# Substitutions in an antibody Fv against a DUF86 domain-containing protein

The target is a DUF86 domain-containing protein from Lactobacillales.

Target sequence: MRSQSLETDIAYLKDMVLYLDKAVAVLDKARRYNLPLDDDMVVDSIAMNLGQVGEQLSLGKLSEEVKQKYSDRINWVQIKGFRNFIYHNYSNLNFKIVEGILKESVPKTKESLYSIIRELEGEL

Starting Fv, numbered sequentially along each chain: VH: QVQLVQSGAEVKKPGASVKVSCKAFGYNFIDDVVHWVRQAPGQGLEWVGYIVVVFNLTNYAQKFQGRVTMTRDTSISTAYMELSRLRSDDTAVYYCARYNNRTNSLDIWGQGTMVTVSS VL: DIQMTQSPSSVSASVGDRVTIACRASESVKNLLNWYQQRPGKAPQLLIYAASKLKSGVPSRFSGSGSGTDFTLTINSLQPEDFATYYCQQNYGDPVTFGGGTKLEIK

Here is the predicted structure of the unmutated complex.
């Protein structure tokens, strides 16, 4: 018997996707309105949303069963890095690093998350 | 004690490749951004690029695009820089340095690795 | 690329002198300007970050000032160990760039 429902695990994975999308949307809005991309409010909002992605791996959230089952499909250390790296580096984080994360890491992470979500939804 | 320890000096022929290692001690390597900076004899400092360790995300100076590859092995807290198709003007001391995100600076440097490219 | 121009390229001075080194950026780098000291045969060492903040352990005779495009490193009352090469560096733009260096020599 699972220690946590599949529906609950799927909800945490979808929350990760939601917060990744929110982080990208902040960058897209800043570009559309010609806001400086190194603006503190822009960077802060991106950092906060990326931090929430990693928060879904905190104790009592996404189950250990799902983490173990998909450890070869997604790098959970990188998912934690959205919180740990951002949270610990937040105040002076160079915008170029943030932009690189959004451009290179986020799309790959979303692809893996969608693949996992689809498999788990098929088991309901 | 926080430090970066680099691999030893290398002598290479033009057209060869070199891979320099940089091992981190005394801090959490997964949270690091490792910069690589070189210095030709008698010359100033030249930025080569960086790697964001947790994301395996690299950013290279344009002059090195296509010739440099930065990697890391988190199990041994080690960053690597590989430079291919070496030329005589690649002769330099290659430094790794830790990026400190609180200060936006390179606060710990390796001892340097001399790479000599000669026929 | 943001060009960093240091002046002078070299300076001769005596122990006890006050020395000022300038660094100019081709466009604003805000206060994201660092200073490094490199003694002969050694790796660079961070002296000053954020234009004016001393790294822990750096003697108070070192100071930095400026913002935007114009920055200054000042060394008051030079000591024998201060004879080295000094580099400014911006970490605001892409790529990261260094100044050409200022060699401080014994007169």
């Amino acid at each position: 018997m699972r220690s946590q429902s599949l529906e609950t695990d799927i909800a945490y994975l979808k929350d990760m996707v939601l917060y990744l999308d929110k982080a990208v949307a902040v960058l897209d809005k800043a570009r559309r309105y010609n806001l400086p991309l190194d603006d503190d409010m822009v960077v802060d909002s991106i950092a906060m949303n990326l931090g929430q992605v990693g928060e879904q791996l905190s104790l009592g959230k996404l189950s250990e069963e799902v983490k173990q089952k998909y450890s070869d499909r997604i790098n959970w250390v990188q998912i934690k890095g959205f919180r740990n790296f951002i949270y610990h580096n937040y105040s002076n984080l160079n915008f170029k690093i943030v932009e690189g994360i959004l451009k290179e890491s986020v799309p790959k992470t979303k692809e893996s998350l969608y693949s996992i979500i689809r498999e788990l939804e098929g088991e309901l | 004690q926080v430090q970066l320890v680099q691999s030893g000096a290398e002598v290479k022929k033009p057209g060869a490749s070199v891979k320099v290692s940089c091992k981190a001690f005394g801090y959490n390597f997964i949270d690091d951004v490792v910069h690589w900076v070189r210095q030709a004899p008698g010359q100033g400092l030249e930025w080569v690029g960086y790697i964001v360790v947790v994301f395996n995300l690299t950013n290279y100076a344009q002059k090195f695009q296509g010739r440099v590859t930065m990697t890391r092995d988190t199990s041994i807290s080690t960053a690597y820089m590989e430079l291919s198709r070496l030329r005589s003007d690649d002769t330099a001391v290659y430094y790794c340095a830790r990026y400190n995100n609180r200060t936006n600076s390179l606060d710990i440097w390796g001892q340097g690795t001399m790479v000599t490219v000669s026929s | 690329d943001i060009q960093m121009t240091q002046s002078p390229s070299s300076v001769s001075a005596s122990v006890g002198d006050r020395v000022t080194i300038a660094c100019r950026a081709s466009e604003s780098v805000k206060n994201l300007l660092n200073w490094y000291q490199q003694r002969p045969g050694k790796a660079p060492q961070l002296l000053i970050y954020a234009a004016s903040k001393l790294k822990s352990g750096v003697p108070s005779r070192f100071s930095g000032s400026g913002s935007g495009t114009d920055f200054t490193l000042t060394i008051n009352s030079l000591q024998p160990e201060d004879f080295a090469t000094y580099y400014c560096q911006q970490n605001y733009g892409d790529p990261v760039t260094f100044g050409g260096g200022t060699k401080l020599e014994i007169k």

Every structure and every effect on binding described here is a computational prediction, not a measurement.

## Candidate 1: Y to W at VH position 50

If we introduce Y to W at VH position 50, predicted binding holds about steady. In CDR-H2, Y50 rests against target I97, and the larger indole reaches target K96 as well. VH N101 gains a hydrogen bond to the backbone of target H88, but VH V33 leaves target I97 and VL K30 loses its salt bridge to target D38. These changes may offset one another. The starting Fv remains the parent, the design on which the next candidate is built.

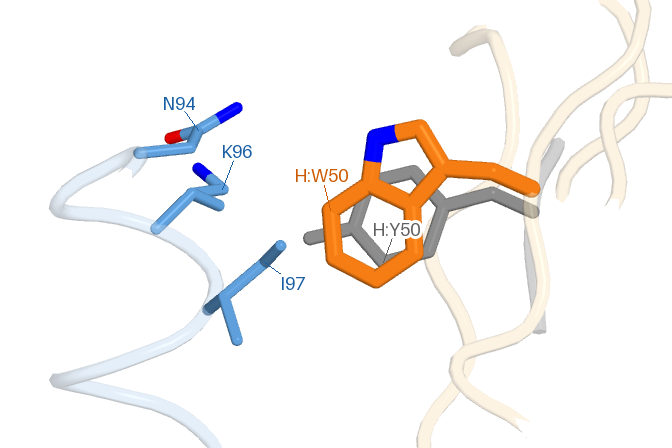
Y to W at VH position 50, with the old side chain in gray, the new one in orange and target N94, K96 and I97 in blue. Each close-up shows one of several predicted models, with close polar atoms joined by dashes; the discussion ignores those that don't recur across predictions.

## Candidate 2: V to H at VH position 54 and F to T at VH position 55

If V to H at VH position 54 is made together with F to T at VH position 55, predicted binding goes down sharply. In the parent's CDR-H2, V54 lies against target V77 and F85, and F55 sits among target G81, F82, F85 and I101. The candidate cannot be placed reliably on the target. Polar side chains probably suit this hydrophobic patch poorly, although the loss cannot be assigned to either substitution alone. Neither is kept.

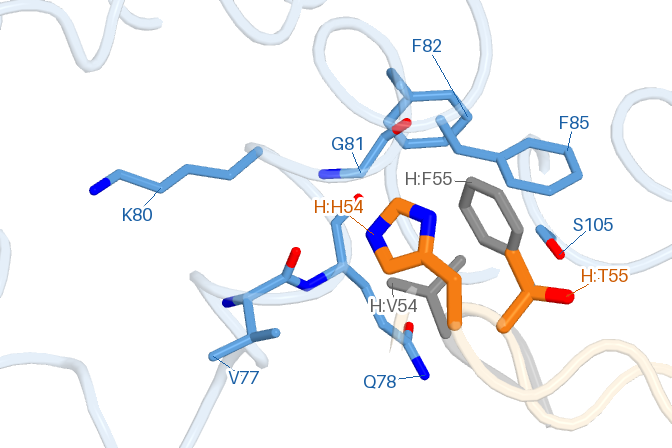
V to H at VH position 54 and F to T at VH position 55, overlaid on the parent's pose, with target residues including V77, G81, F82 and F85.

## Candidate 3: L to I at VH position 57

With L to I at VH position 57, predicted affinity is diminished relative to the parent. L57, in CDR-H2, lies along a target helix at G100, I101 and E104. Isoleucine retains G100 and I101 but misses E104, and VH V33 loses contact with target I97. Branching closer to the backbone seems to fit this surface less well, despite similar hydrophobicity. Leucine stays.

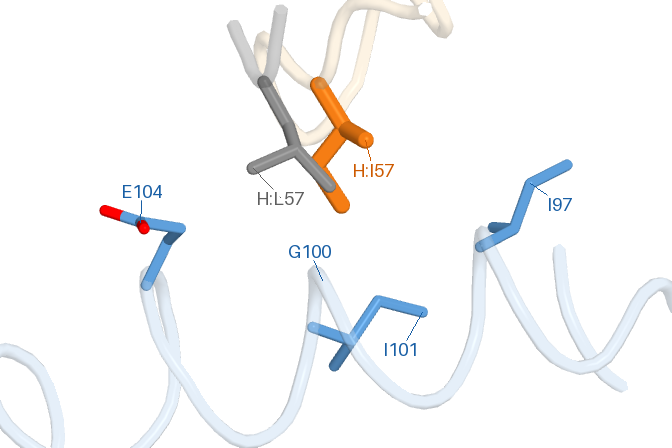
L to I at VH position 57, with target I97, G100, I101 and E104.

## Candidate 4: Y to E at VH position 50

If we introduce Y to E at VH position 50, we expect much looser binding. Tyrosine covers target I97, whereas the glutamate candidate has no dependable pose from which to read contacts. A plausible cause is the exchange of a broad aromatic face for a charge beside a hydrophobic side chain. The parent is unchanged.

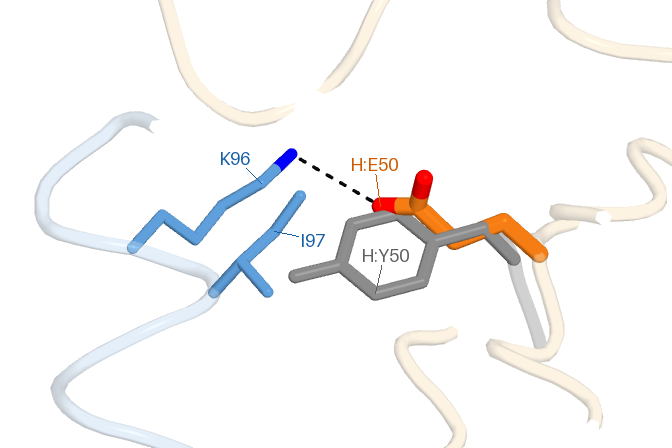
Y to E at VH position 50, with target K96 and I97.

## Candidate 5: N to D at VH position 56 and N to Q at VH position 101

If N to D at VH position 56 is combined with N to Q at VH position 101, computed binding goes up. Position 56, in CDR-H2, makes no consistent target contact as either residue. In CDR-H3, N101 touches target N89 and hydrogen-bonds to its backbone, while Q101 lies against target F85 instead. The extra methylene may help it reach the aromatic ring, but an indirect contribution from VH D56 cannot be excluded. Both substitutions pass into the new parent.

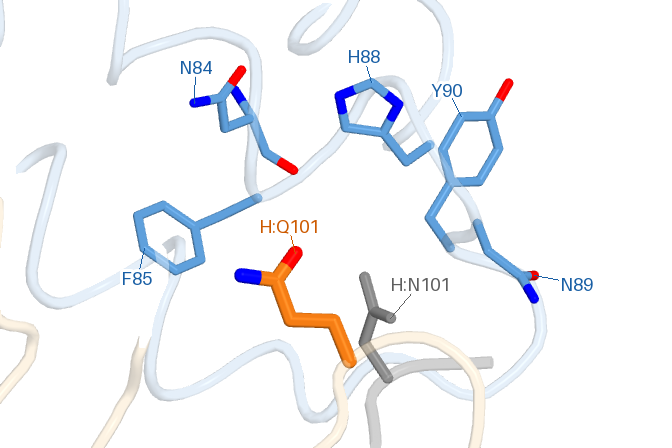
N to Q at VH position 101, with target N84, F85, H88, N89 and Y90.

## Candidate 6: Y to V at VH position 50

With Y to V at VH position 50, modelled affinity is greatly diminished. Valine only grazes target I97, against which tyrosine packs, and VL N91 loses its hydrogen bonds to target N94. Hydrophobicity alone appears insufficient here: the reach of a ring may matter both for packing and for seating the neighbouring VL loop. Tyrosine is retained.

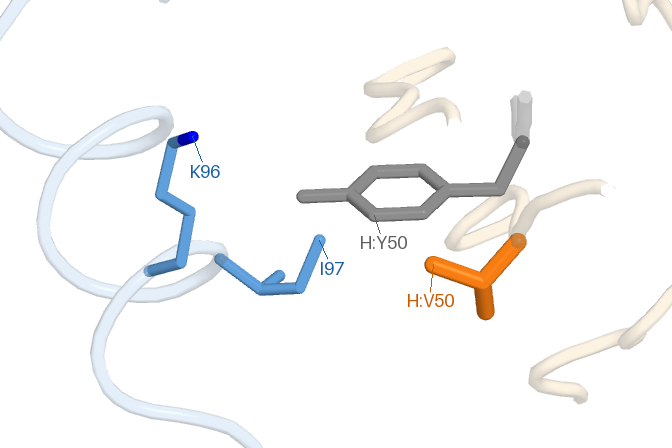
Y to V at VH position 50, with target K96 and I97.

## Candidate 7: N to D at VL position 91

If we introduce N to D at VL position 91, the prediction is tighter binding. In CDR-L3, N91 hydrogen-bonds to target N94 through both backbone and side chain, and D91 keeps only the side-chain bond. These contacts do not explain the gain, though a negative charge near target K96 may be favourable. The candidate becomes the parent.

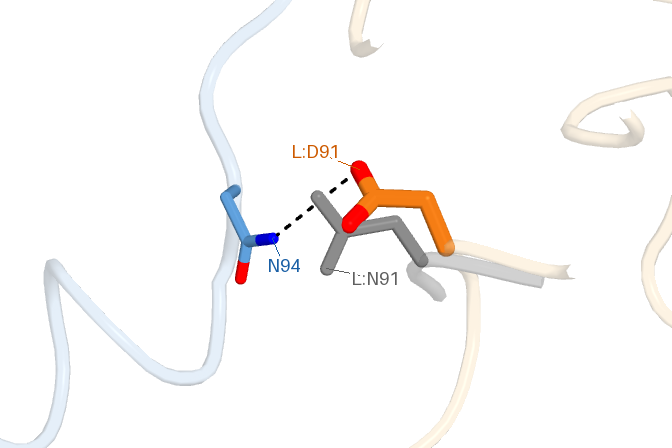
N to D at VL position 91, with target N94.

## Candidate 8: V to M at VH position 33 and T to Y at VH position 103

If V to M at VH position 33 is paired with T to Y at VH position 103, predicted binding falls steeply. In CDR-H1, methionine contacts target F85 and I97 just as valine does. In CDR-H3, T103 brushes target N92, while Y103 finds no stable partner.

The clearer losses lie elsewhere: VH V54 leaves target F85, VH R102 loses its backbone hydrogen bond to target N92, and the salt bridge from VL K30 to target D38 breaks. Added bulk at either site may displace the surrounding loops. Neither substitution is carried forward.

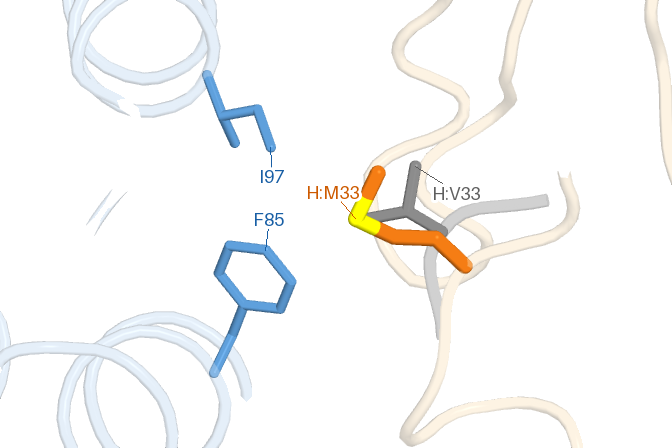
V to M at VH position 33, with target F85 and I97.

## Candidate 9: L to H at VH position 57 and D to E at VL position 94

With L to H at VH position 57 and D to E at VL position 94, computed affinity is far below the parent's. Histidine keeps leucine's contacts with target G100 and E104 and adds a hydrogen bond to E104, but gives up target I101. In CDR-L3, D94 rests on target K96, which E94 scarcely reaches. VH V52 also parts from target I97. The new hydrogen bond apparently fails to repay the lost packing, though the two substitutions cannot be judged separately. The parent stands.

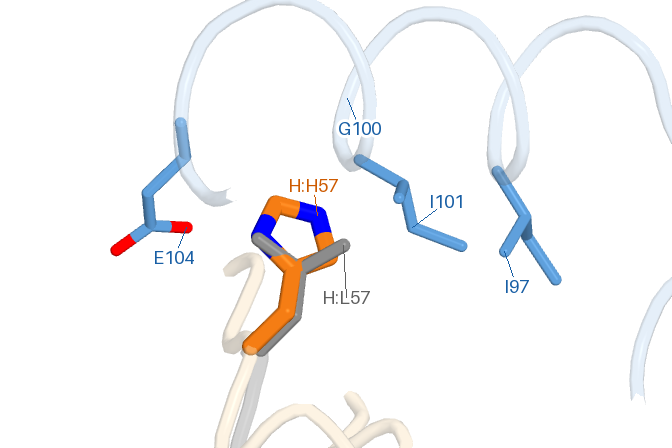
L to H at VH position 57, with target I97, G100, I101 and E104.

## Candidate 10: D to N at VL position 94

If we introduce D to N at VL position 94, we expect tighter binding. Both side chains lie against target K96, so the contact changes are at other positions. VH Y50 now reaches target K96, VL D91 gains a backbone hydrogen bond to target N94, and VL Y92 gains a hydrogen bond to target D38. Meanwhile, VH V33 and V52 lose target I97.

Removing an acid beside a lysine might seem costly, but with VL D91 nearby, a neutral amide may ease repulsion within CDR-L3. This candidate is the new parent.

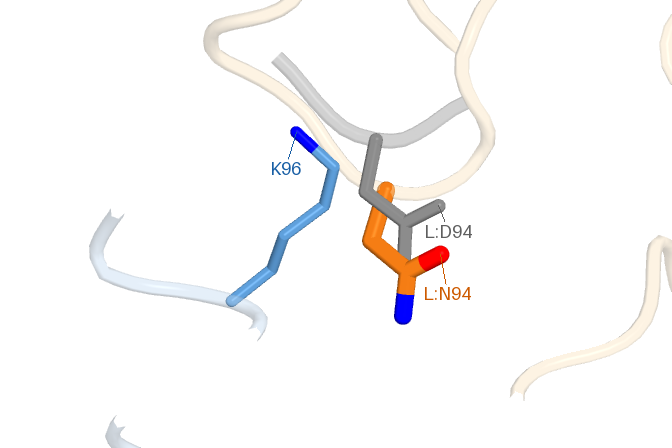
D to N at VL position 94, with target K96.

## Candidate 11: D to E at VL position 91

If D to E is made at VL position 91, predicted binding stays about level. In the current parent, D91 forms backbone hydrogen bonds to target N94 and K96, a side-chain hydrogen bond to target N94 and a salt bridge to target K96. Glutamate preserves all but the side-chain bond to target N94, suggesting that charge matters more here than exact length. The parent keeps aspartate.

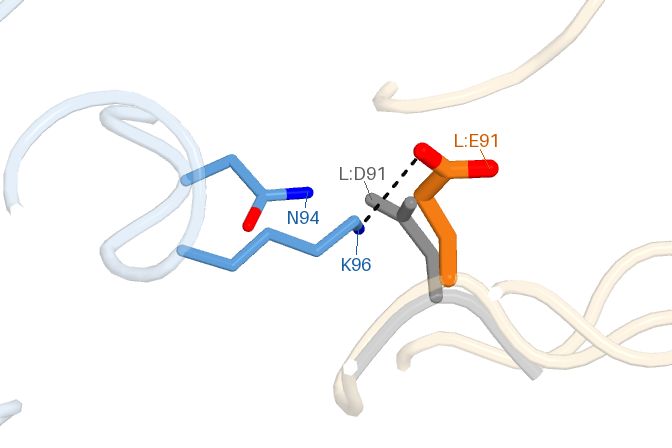
D to E at VL position 91, with target N94 and K96.

## Candidate 12: Y to K at VL position 92

With Y to K at VL position 92, predicted affinity is roughly retained. This CDR-L3 tyrosine lies against target D38 and hydrogen-bonds to it, whereas lysine only skims target D38, N94 and K96. VH Y50 also loses target K96. The contacts alone do not account for the even result; longer-range attraction between the new lysine and target D38 may compensate. The substitution is not adopted.

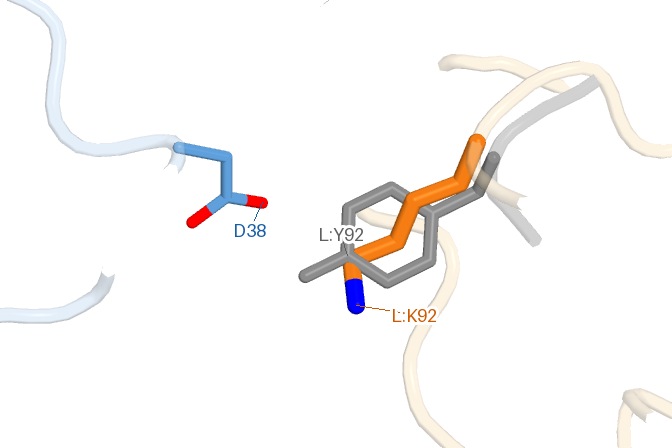
Y to K at VL position 92, with target D38.

## Candidate 13: Y to W at VH position 50 in the current parent

If we introduce Y to W at VH position 50 in this parent, the prediction is looser binding. Tyrosine now spans target K96 and I97, while tryptophan contacts only I97. VH V52 regains target I97 and VH Y99 gains a hydrogen bond to target N94, but VL D91 loses its backbone bond to that residue. The same substitution is about neutral in candidate 1, where it adds the target K96 contact that it removes here, so its effect seems to depend on the surrounding residues. Tyrosine remains.

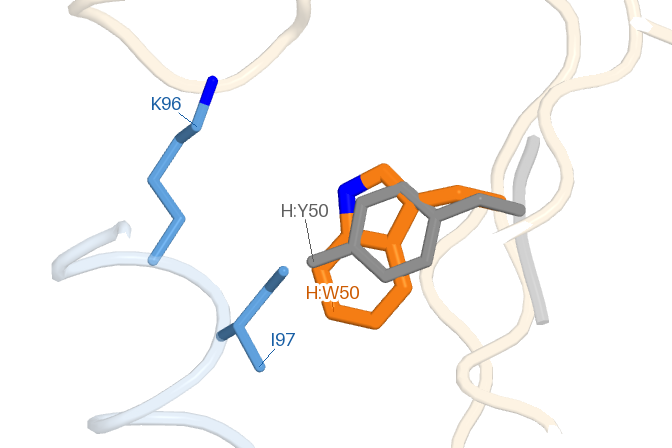
Y to W at VH position 50, with target K96 and I97.

## Candidate 14: D to R at VH position 31

If D to R is made at VH position 31, modelled binding goes down. D31, in CDR-H1, has only marginal contact with target F85. Arginine extends to target H88, but VH Y50 loses its packing against target K96 and I97. The new contact may come at the cost of shifting the Fv away from more useful ones. Aspartate is kept.

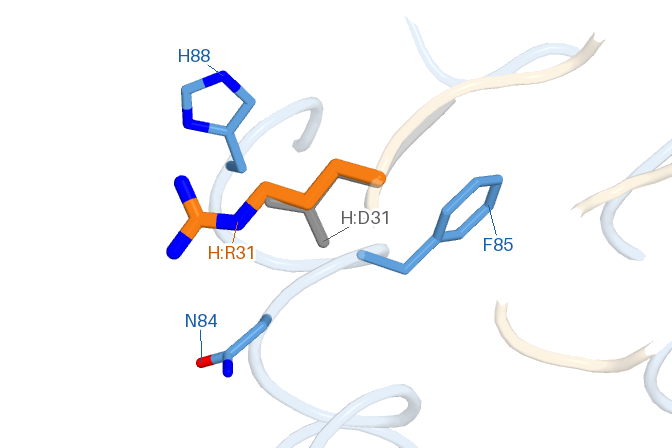
D to R at VH position 31, with target N84, F85 and H88.

## The resulting Fv

Candidate 10 is the best design overall, with predicted binding far stronger than that of the starting Fv. It carries N to D at VH position 56, N to Q at VH position 101, N to D at VL position 91 and D to N at VL position 94.

Final sequence: VH: QVQLVQSGAEVKKPGASVKVSCKAFGYNFIDDVVHWVRQAPGQGLEWVGYIVVVFDLTNYAQKFQGRVTMTRDTSISTAYMELSRLRSDDTAVYYCARYNQRTNSLDIWGQGTMVTVSS VL: DIQMTQSPSSVSASVGDRVTIACRASESVKNLLNWYQQRPGKAPQLLIYAASKLKSGVPSRFSGSGSGTDFTLTINSLQPEDFATYYCQQDYGNPVTFGGGTKLEIK

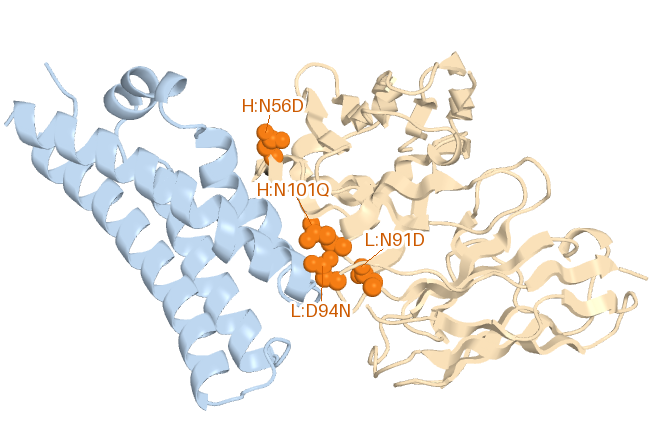
The whole final complex, with the target in pale blue, the Fv in pale orange and side chains that differ from the start as orange spheres.

## What the predictions favour against this target

In the confidently modelled final interface, VH covers the target's helical surface with hydrophobic side chains. VH I30 and V54 meet target V77, while VH V33, V52, V54 and F55 surround target F85, with F55 also reaching target F82, I86 and I101. The predictions favour keeping this cluster, along with leucine at VH position 57 against target G100, I101 and E104, and tyrosine at VH position 50 against target K96 and I97. VH Q101, beside target F85 and N89, is favoured as a pair with VH D56.

The polar side of the interface falls mainly to VL. The predictions favour an acid of either length at VL position 91, facing target N94 and K96, and a neutral amide at VL position 94. VL K30 and Y92 engage target D38, although position 92 tolerates lysine.

The predictions argue against glutamate or valine at VH position 50, and tryptophan there is neutral at best. They also disfavour isoleucine at VH position 57 and arginine at VH position 31. The combinations to avoid, judged only as pairs, are polar residues at VH positions 54 and 55, bulkier residues at VH positions 33 and 103, and VH H57 with VL E94.